# Shaping a minibinder against the NUDIX protein YjhB

Our starting design is a helical minibinder of 71 residues that rests two helices and its C-terminal tail on YjhB, an ADP-ribose pyrophosphatase from Micromonosporaceae. Every structure and shift in binding here comes from computation, not measurement.

Target sequence: MRVYTPRRAARVLLVDADDRVLLFAGFDPARPEHRYWFTPGGGLRPGESPAVGAVRELAEETGLRLDPAALGEPVRRETVEFPFDGVWYRQEQDFFLVRVPGWEVDTAGFDDVERASVTGHRWWSVPELGASPDRYYPADLPGLLTEVLAGAAGDPGDGADGGPAGAASDGGAAC

Starting binder: MSKKMKAVDEMYDKFEANGGTISKKEVIKILKKHLDKSEYKEYVKKVPDGDLDEDALYDLFWDMLPNFGYR

Helix 1 lies against target R2 and W88, while helix 3 meets target R31, H34, Y36 and R135. The tail, residues 65 to 71, hydrogen-bonds through its backbone to target R11, R135 and Y137 and ends among the target's aromatic rings.

## 1. The start of helix 1

Should we order L1, P3, Q5 and S9 in one design, that is, M1->L, K3->P, M5->Q and D9->S? Yes, predicted binding improves.

Binder M5 gives up packing on target E81 and W88, and D9 loses its salt bridge to target R2 and hydrogen bond to Y4. None of the new residues makes a firm contact, though binder Y70 gains packing on target V80. These contacts do not readily explain the improvement. This design becomes the current lead.

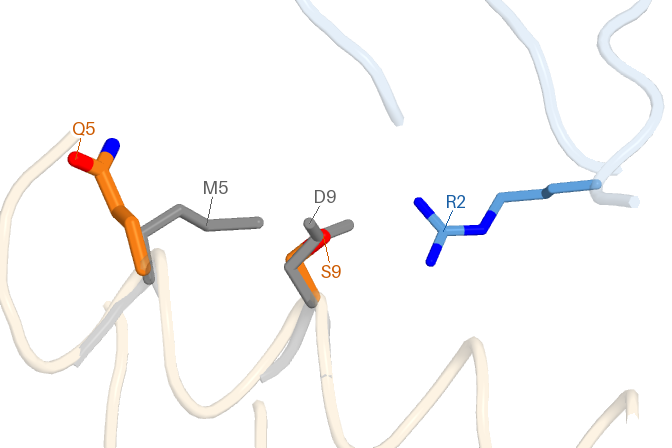
D9->S and M5->Q with target R2, showing old side chains in gray, new ones in orange and target residues in blue. The close-ups each come from a single predicted structure, whose polar contacts are dashed; the text counts only contacts that most of the models share.

## 2. Helix 3 and the tail tyrosine

Do D59->H and Y70->N raise affinity? No, predicted affinity falls sharply.

In the current lead, D59 hydrogen-bonds to target H34, while Y70 lies against target V80, Y137 and P138 and bonds to Q93. The new design cannot be placed reliably. Asparagine may be too small to replace the ring, but either change could be responsible.

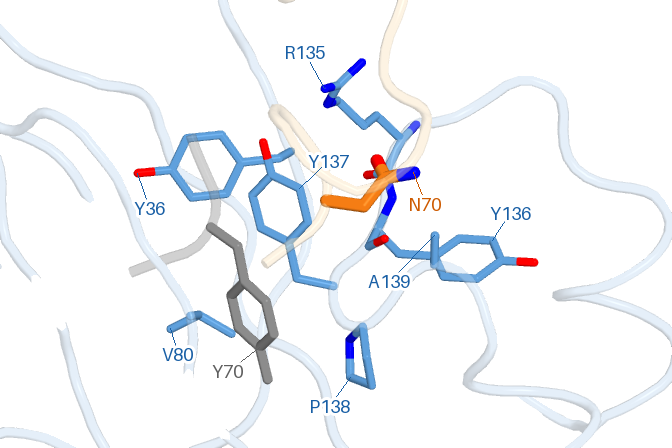
Y70->N, overlaid on the earlier pose, with target V80, Y137 and P138.

## 3. Two tyrosines and the tail

Would you agree that Y58->W, L65->A, N67->D and Y70->L make a better binder? You should disagree; it is predicted to bind far worse.

Binder Y58 normally leans on target R31 and P83, L65 bonds through its backbone to target R135, and N67 bonds to the backbone of target A139. With these and Y70 replaced, no dependable pose emerges, so we cannot divide the blame.

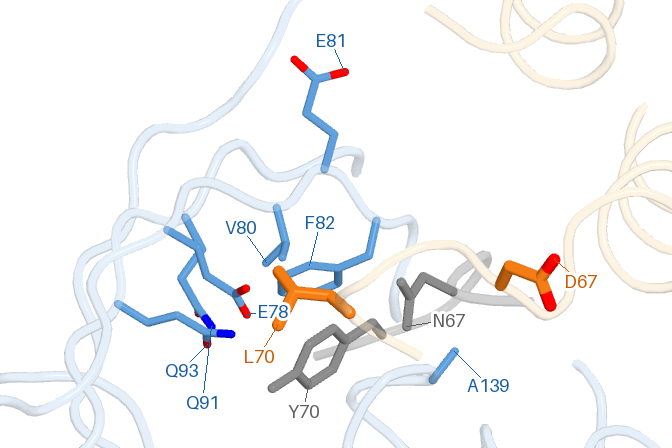
Y70->L and N67->D on the earlier pose, with target V80, Q93 and A139.

## 4. Two small polar residues

Would D59->L with N67->Y be a step backward? Yes, modelled binding worsens greatly.

The original side chains hydrogen-bond to target H34 and A139 respectively, and without them the binder's placement is uncertain. Leucine's side chain cannot make such a bond, and tyrosine may be too long to stand in for asparagine.

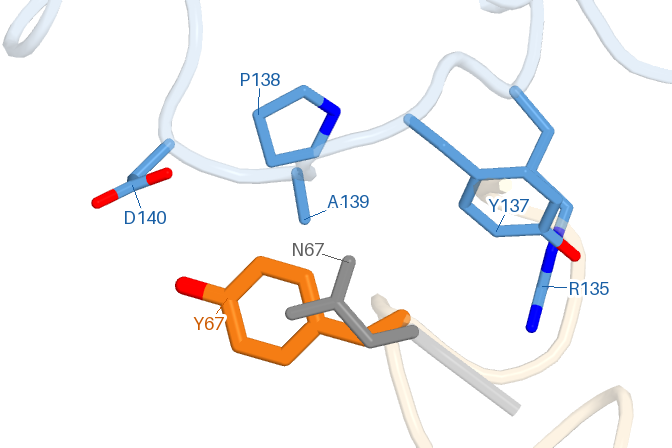
N67->Y on the earlier pose, with target P138, A139 and D140.

## 5. Along helix 1

How do K4->S and M11->V compare with the current lead? They are predicted to outperform it.

Neither position holds a steady contact before or after. Nearby, binder L1 settles on target E81, S9 bonds to target Y4, and D13 trades its salt bridge with target R2 for a bond to that residue's backbone. Perhaps the helix seats differently. We carry both changes forward.

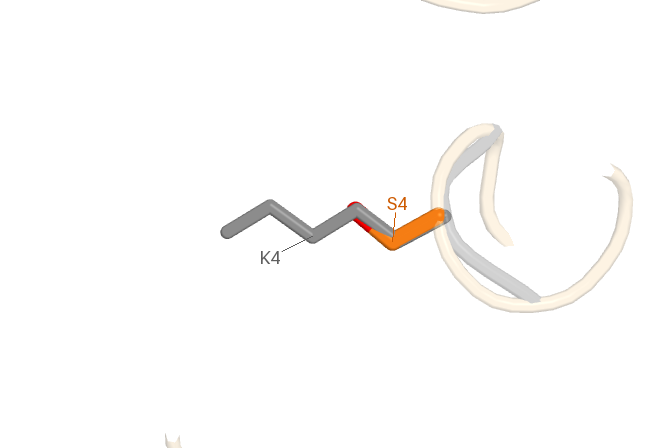
K4->S, with no target residue close enough to draw.

## 6. The tail's tip and a glutamate

Does a design with E16->Q, G69->F, Y70->L and R71->K bind better or worse? Far worse, by prediction.

Binder E16 pairs with target R2, and G69 only brushes the target. In the current lead, Y70 hydrogen-bonds to target E78 and Q93, while R71 bonds to target Y36 and rests on F38, F82 and F84. The variant has no trustworthy pose. Lysine keeps the charge but lacks arginine's flat guanidinium group, one possible cost among several.

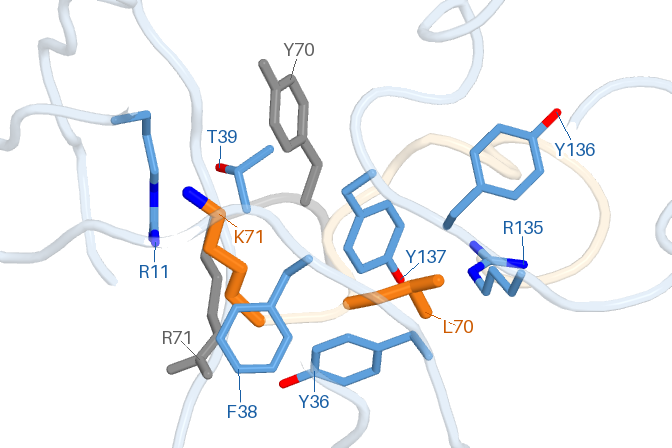
R71->K and Y70->L on the earlier pose, with target R11, Y36 and F38.

## 7. Rings and charges

Are Y12->W, D55->Q, W62->Y and L65->E a gain in affinity? No, computed affinity drops steeply.

Binder Y12 sits on target R2 and W88, D55 pairs with target R31, and W62 covers target H34, Y36 and R135, beside the backbone bond from binder L65. The new design finds no convincing position. A lost charge pair and a smaller ring at 62 may both contribute.

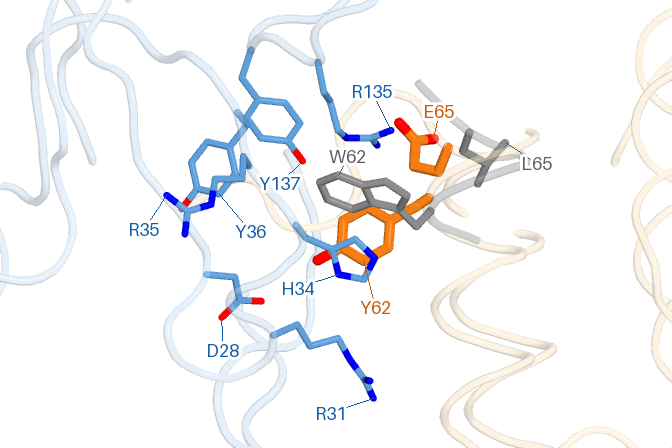
W62->Y and L65->E with target H34, Y36 and R135.

## 8. Positions 5 and 70

Suppose I claim that Q5->M with Y70->I binds better; do you agree? The prediction disagrees, and has it binding much worse.

The restored methionine regains target W88. Isoleucine, however, rests on target F84, giving up tyrosine's bonds to target E78 and Q93 and its packing among V80, F95, Y137 and P138. That loss plausibly outweighs anything helix 1 recovers.

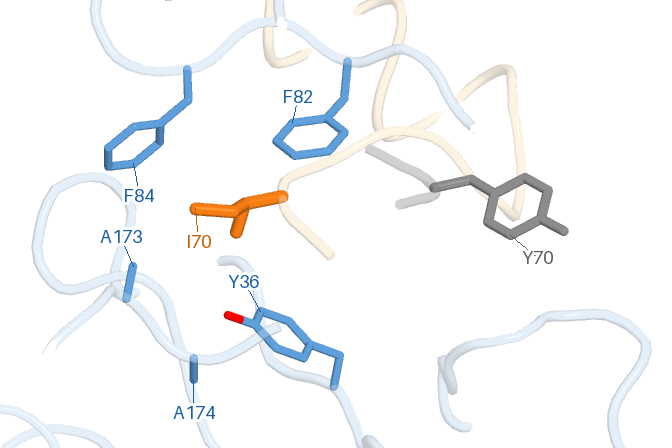
Y70->I with target Y36, F82 and F84.

## 9. Moving phenylalanines

Would L1->F, Y58->F, L65->Q and F68->L set us back? Yes, a long way in predicted binding.

Binder L1 touches target E81, and Y58 lies on target R31, H34 and P83. Binder L65 and F68 supply backbone bonds, with F68 also meeting target W88. Backbone bonds could survive substitution, but without a reliable new pose we cannot tell what fails.

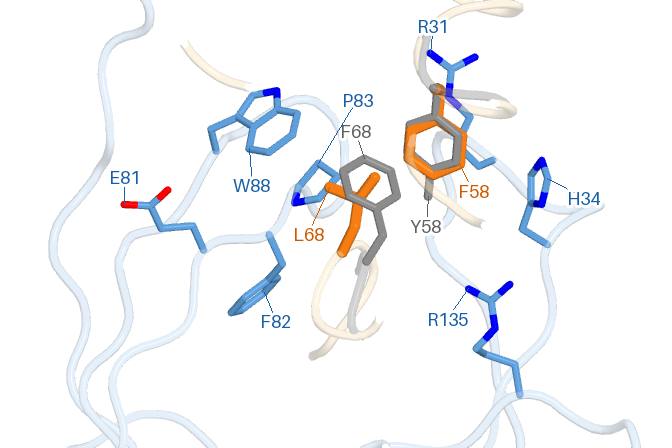
F68->L and Y58->F with target R31, H34, P83 and W88.

## 10. Helix 2

What do K29->A and H34->R do for the binder? It is expected to underperform the current lead.

Both positions belong to the binder's second helix, and neither engages the target steadily in either design. The contacts leave this decline unexplained.

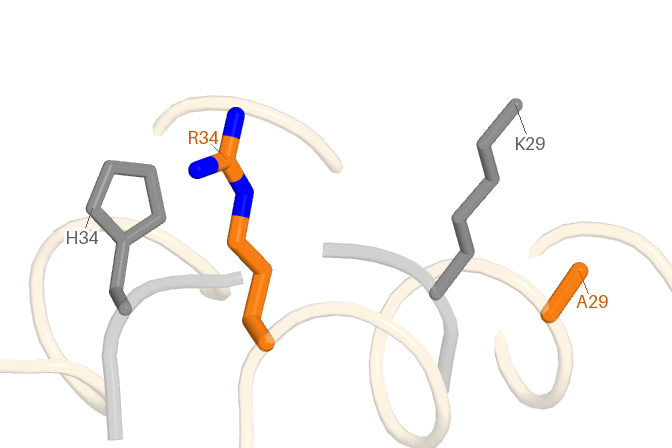
Binder K29->A and H34->R, with no target residue within drawing range.

## 11. An aspartate and branched side chains

Should we order F15->D, L65->V, F68->I and R71->V together? No, predicted binding drops.

Binder V65 keeps the backbone bond to target R135, but I68 merely grazes that residue, and V71 leaves the aromatic cluster to brush target E81. Position 15 loses its faint touch on target R2. The binder shifts, and its E54 now pairs with target R2, apparently too little to replace the tail's grip.

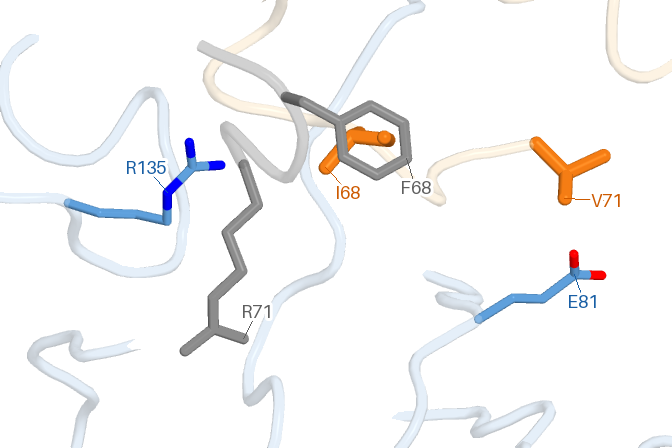
R71->V and F68->I with target E81 and R135.

## 12. Across the interface

Do L1->E, S9->T, D55->A and Y70->F increase affinity? No, they reduce predicted affinity.

Binder F70 still nestles against target F95, Y137 and P138, but without the hydroxyl it cannot bond to E78 and Q93. The other changes remove packing on target E81, a bond to Y4 and the salt bridge to R31. The decline is milder than in designs with nonaromatic replacements for Y70, suggesting that the ring itself helps.

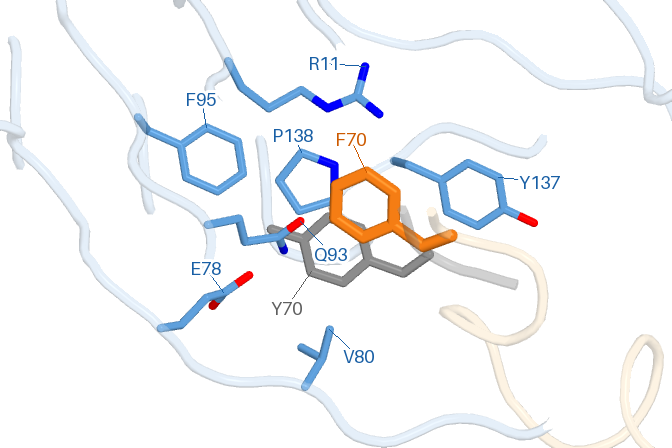
Y70->F with target E78, Q93, F95 and Y137.

## 13. The binder's body

Is it fair to call the design with V27->A, K29->A, Y43->F and F61->L a better binder? Yes, it is predicted to bind far better.

These positions lie in helix 2, a loop and helix 3, with no lasting target contact before or after. Elsewhere, binder Q5 gains target V80, S9 switches its hydrogen bonding from target Y4 to R2, and binder F68 leaves target W88. Altered packing within the binder might be responsible, but the contacts do not settle it. K29->A also appears in the weaker design 10, and no single change can take credit. All four join the current lead.

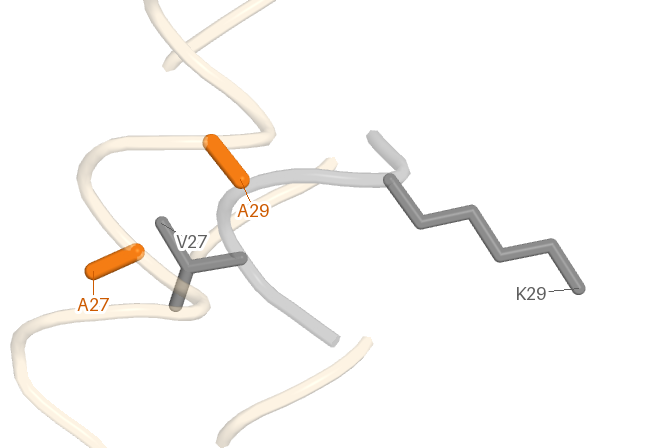
V27->A and K29->A, with no target residue near enough to show.

## 14. A tryptophan and a proline

Would W62->E with P66->F be a backward step? Yes, a large one in computed binding.

Binder W62 spreads over target H34, R35, Y36 and R135, and P66 bonds through its backbone to target R135. No credible pose remains. Glutamate lacks tryptophan's broad surface, and losing proline may loosen the tail.

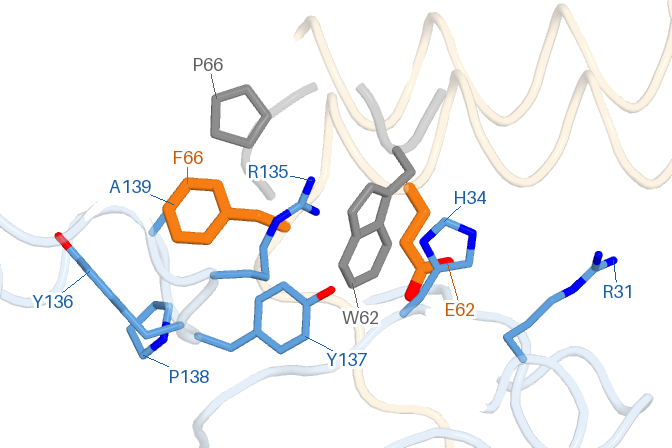
W62->E and P66->F on the earlier pose, with target H34 and R135.

## 15. Positions 67 and 70

How do N67->L and Y70->N measure up to the current lead? They are predicted to fall far short.

Leucine removes the amide that bonds to target A139, and asparagine probably cannot fill tyrosine's site while reaching target E78 and Q93. With no secure pose, both explanations remain inferences.

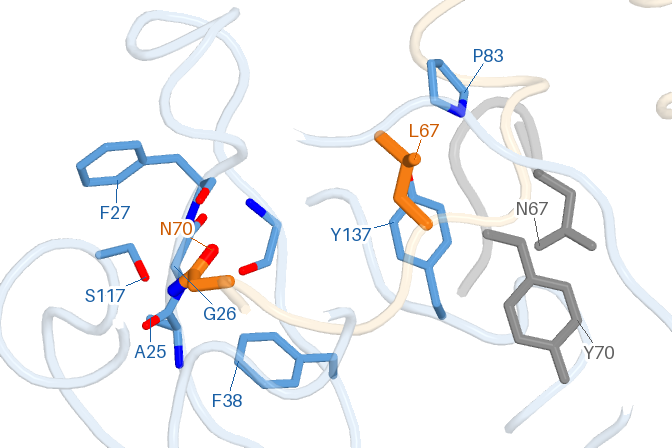
Y70->N and N67->L on the earlier pose, with target Y36, F38 and Y137.

## 16. Both ends of the chain

If we order L1->Q, P66->Q, Y70->L and R71->K, should we expect better or worse binding? Much worse, according to the prediction.

Binder L1 lies along target T79, V80 and E81, while the other three residues fasten the tail. The variant's placement is unresolved. It shares Y70->L and R71->K with design 6, which casts suspicion on that pair without isolating it.

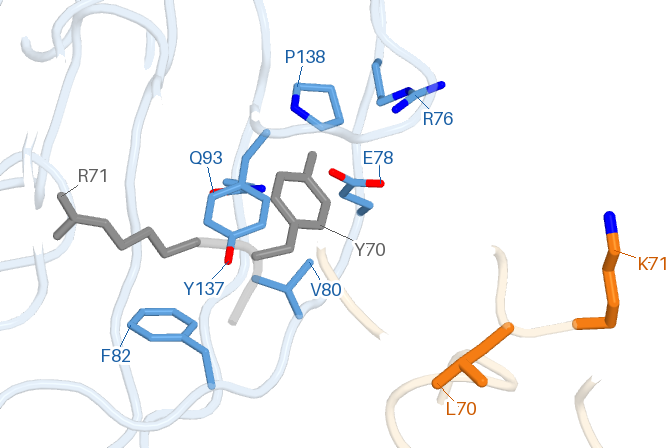
R71->K and Y70->L on the earlier pose, with target E78, F82 and Q93.

## 17. Acids and prolines

Do E54->Q, D55->S, P66->D and R71->P add affinity? No, modelled affinity is greatly reduced.

Binder E54 only skims target R31, but D55 forms a salt bridge with it. Moving proline from 66 to 71 may reshape the tail, and it removes the arginine lying on target Y36, F82 and F84. There is no reliable pose to distinguish these costs.

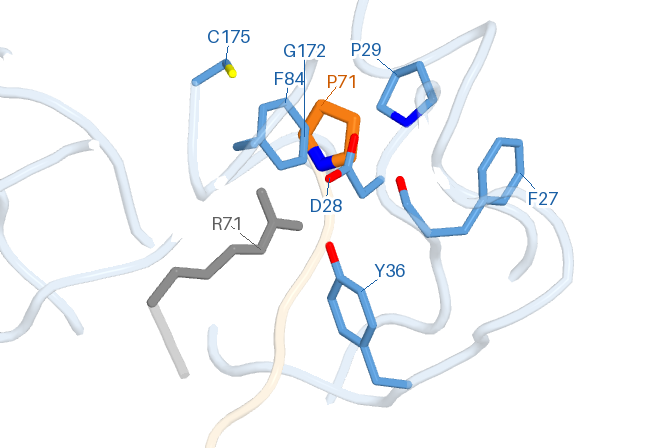
R71->P on the earlier pose, with target Y36 and F84.

## 18. Positions 68 and 71

Would you accept that F68->L with R71->Q improves the binder? You should not; predicted binding is far worse.

The pose moves. Binder L68 finds target Y36, P83 and Y137 but loses the backbone bonds to R135 and Y137. Binder Q71 rests on target F38 alone, without arginine's bonds to target R11 and Y36. The rearranged tail seems a poor substitute, and the current lead stays.

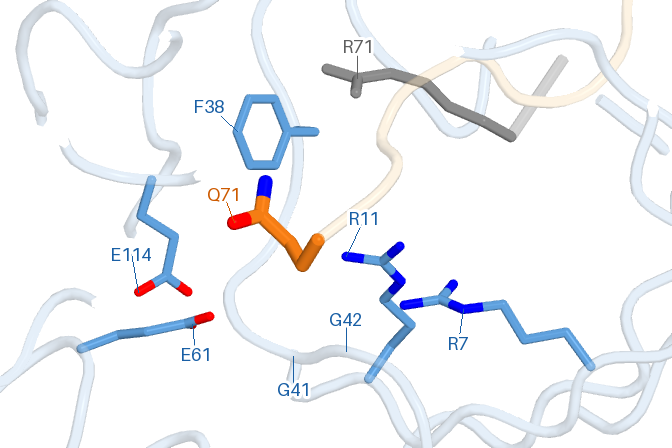
R71->Q with target R11 and F38.

## What this target wants

The best design is number 13, predicted to bind far better than the start, with a confidently modelled interface. It carries M1->L, K3->P, K4->S, M5->Q, D9->S, M11->V, V27->A, K29->A, Y43->F and F61->L.

Final binder: LSPSQKAVSEVYDKFEANGGTISKKEAIAILKKHLDKSEYKEFVKKVPDGDLDEDALYDLLWDMLPNFGYR

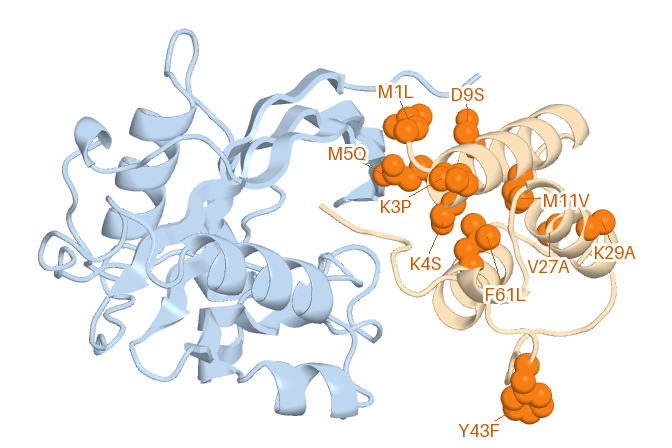
The final complex, with the target pale blue, the binder pale orange and side chains that differ from the start as orange spheres.

The predictions favor an intact tail. Binder position 70 suits tyrosine, with a ring for target V80, F95, Y137 and P138 and a hydroxyl for E78 and Q93. Position 71 suits arginine, lying against target Y36, F82 and F84. Binder N67 offers a small amide to target A139, while binder L65, P66 and F68 present their backbone to target R135.

On helix 3, they favor a broad aromatic at 62, tyrosine at 58, an acid at 55 for target R31 and a hydrogen-bonding partner at 59 for target H34. On helix 1, the acids D13 and E16 join S9 and Y12 around target R2, and binder L1 adds nonpolar packing along target T79 to E81.

The predictions discourage shrinking the tail's large side chains or stripping these polar partners. Every design that alters the tail fares worse, although changes always come in groups, so individual preferences are inferred. The predicted gains come from the binder's N-terminal region and from positions without steady target contact, with the contacting residues of helix 3 and the tail preserved.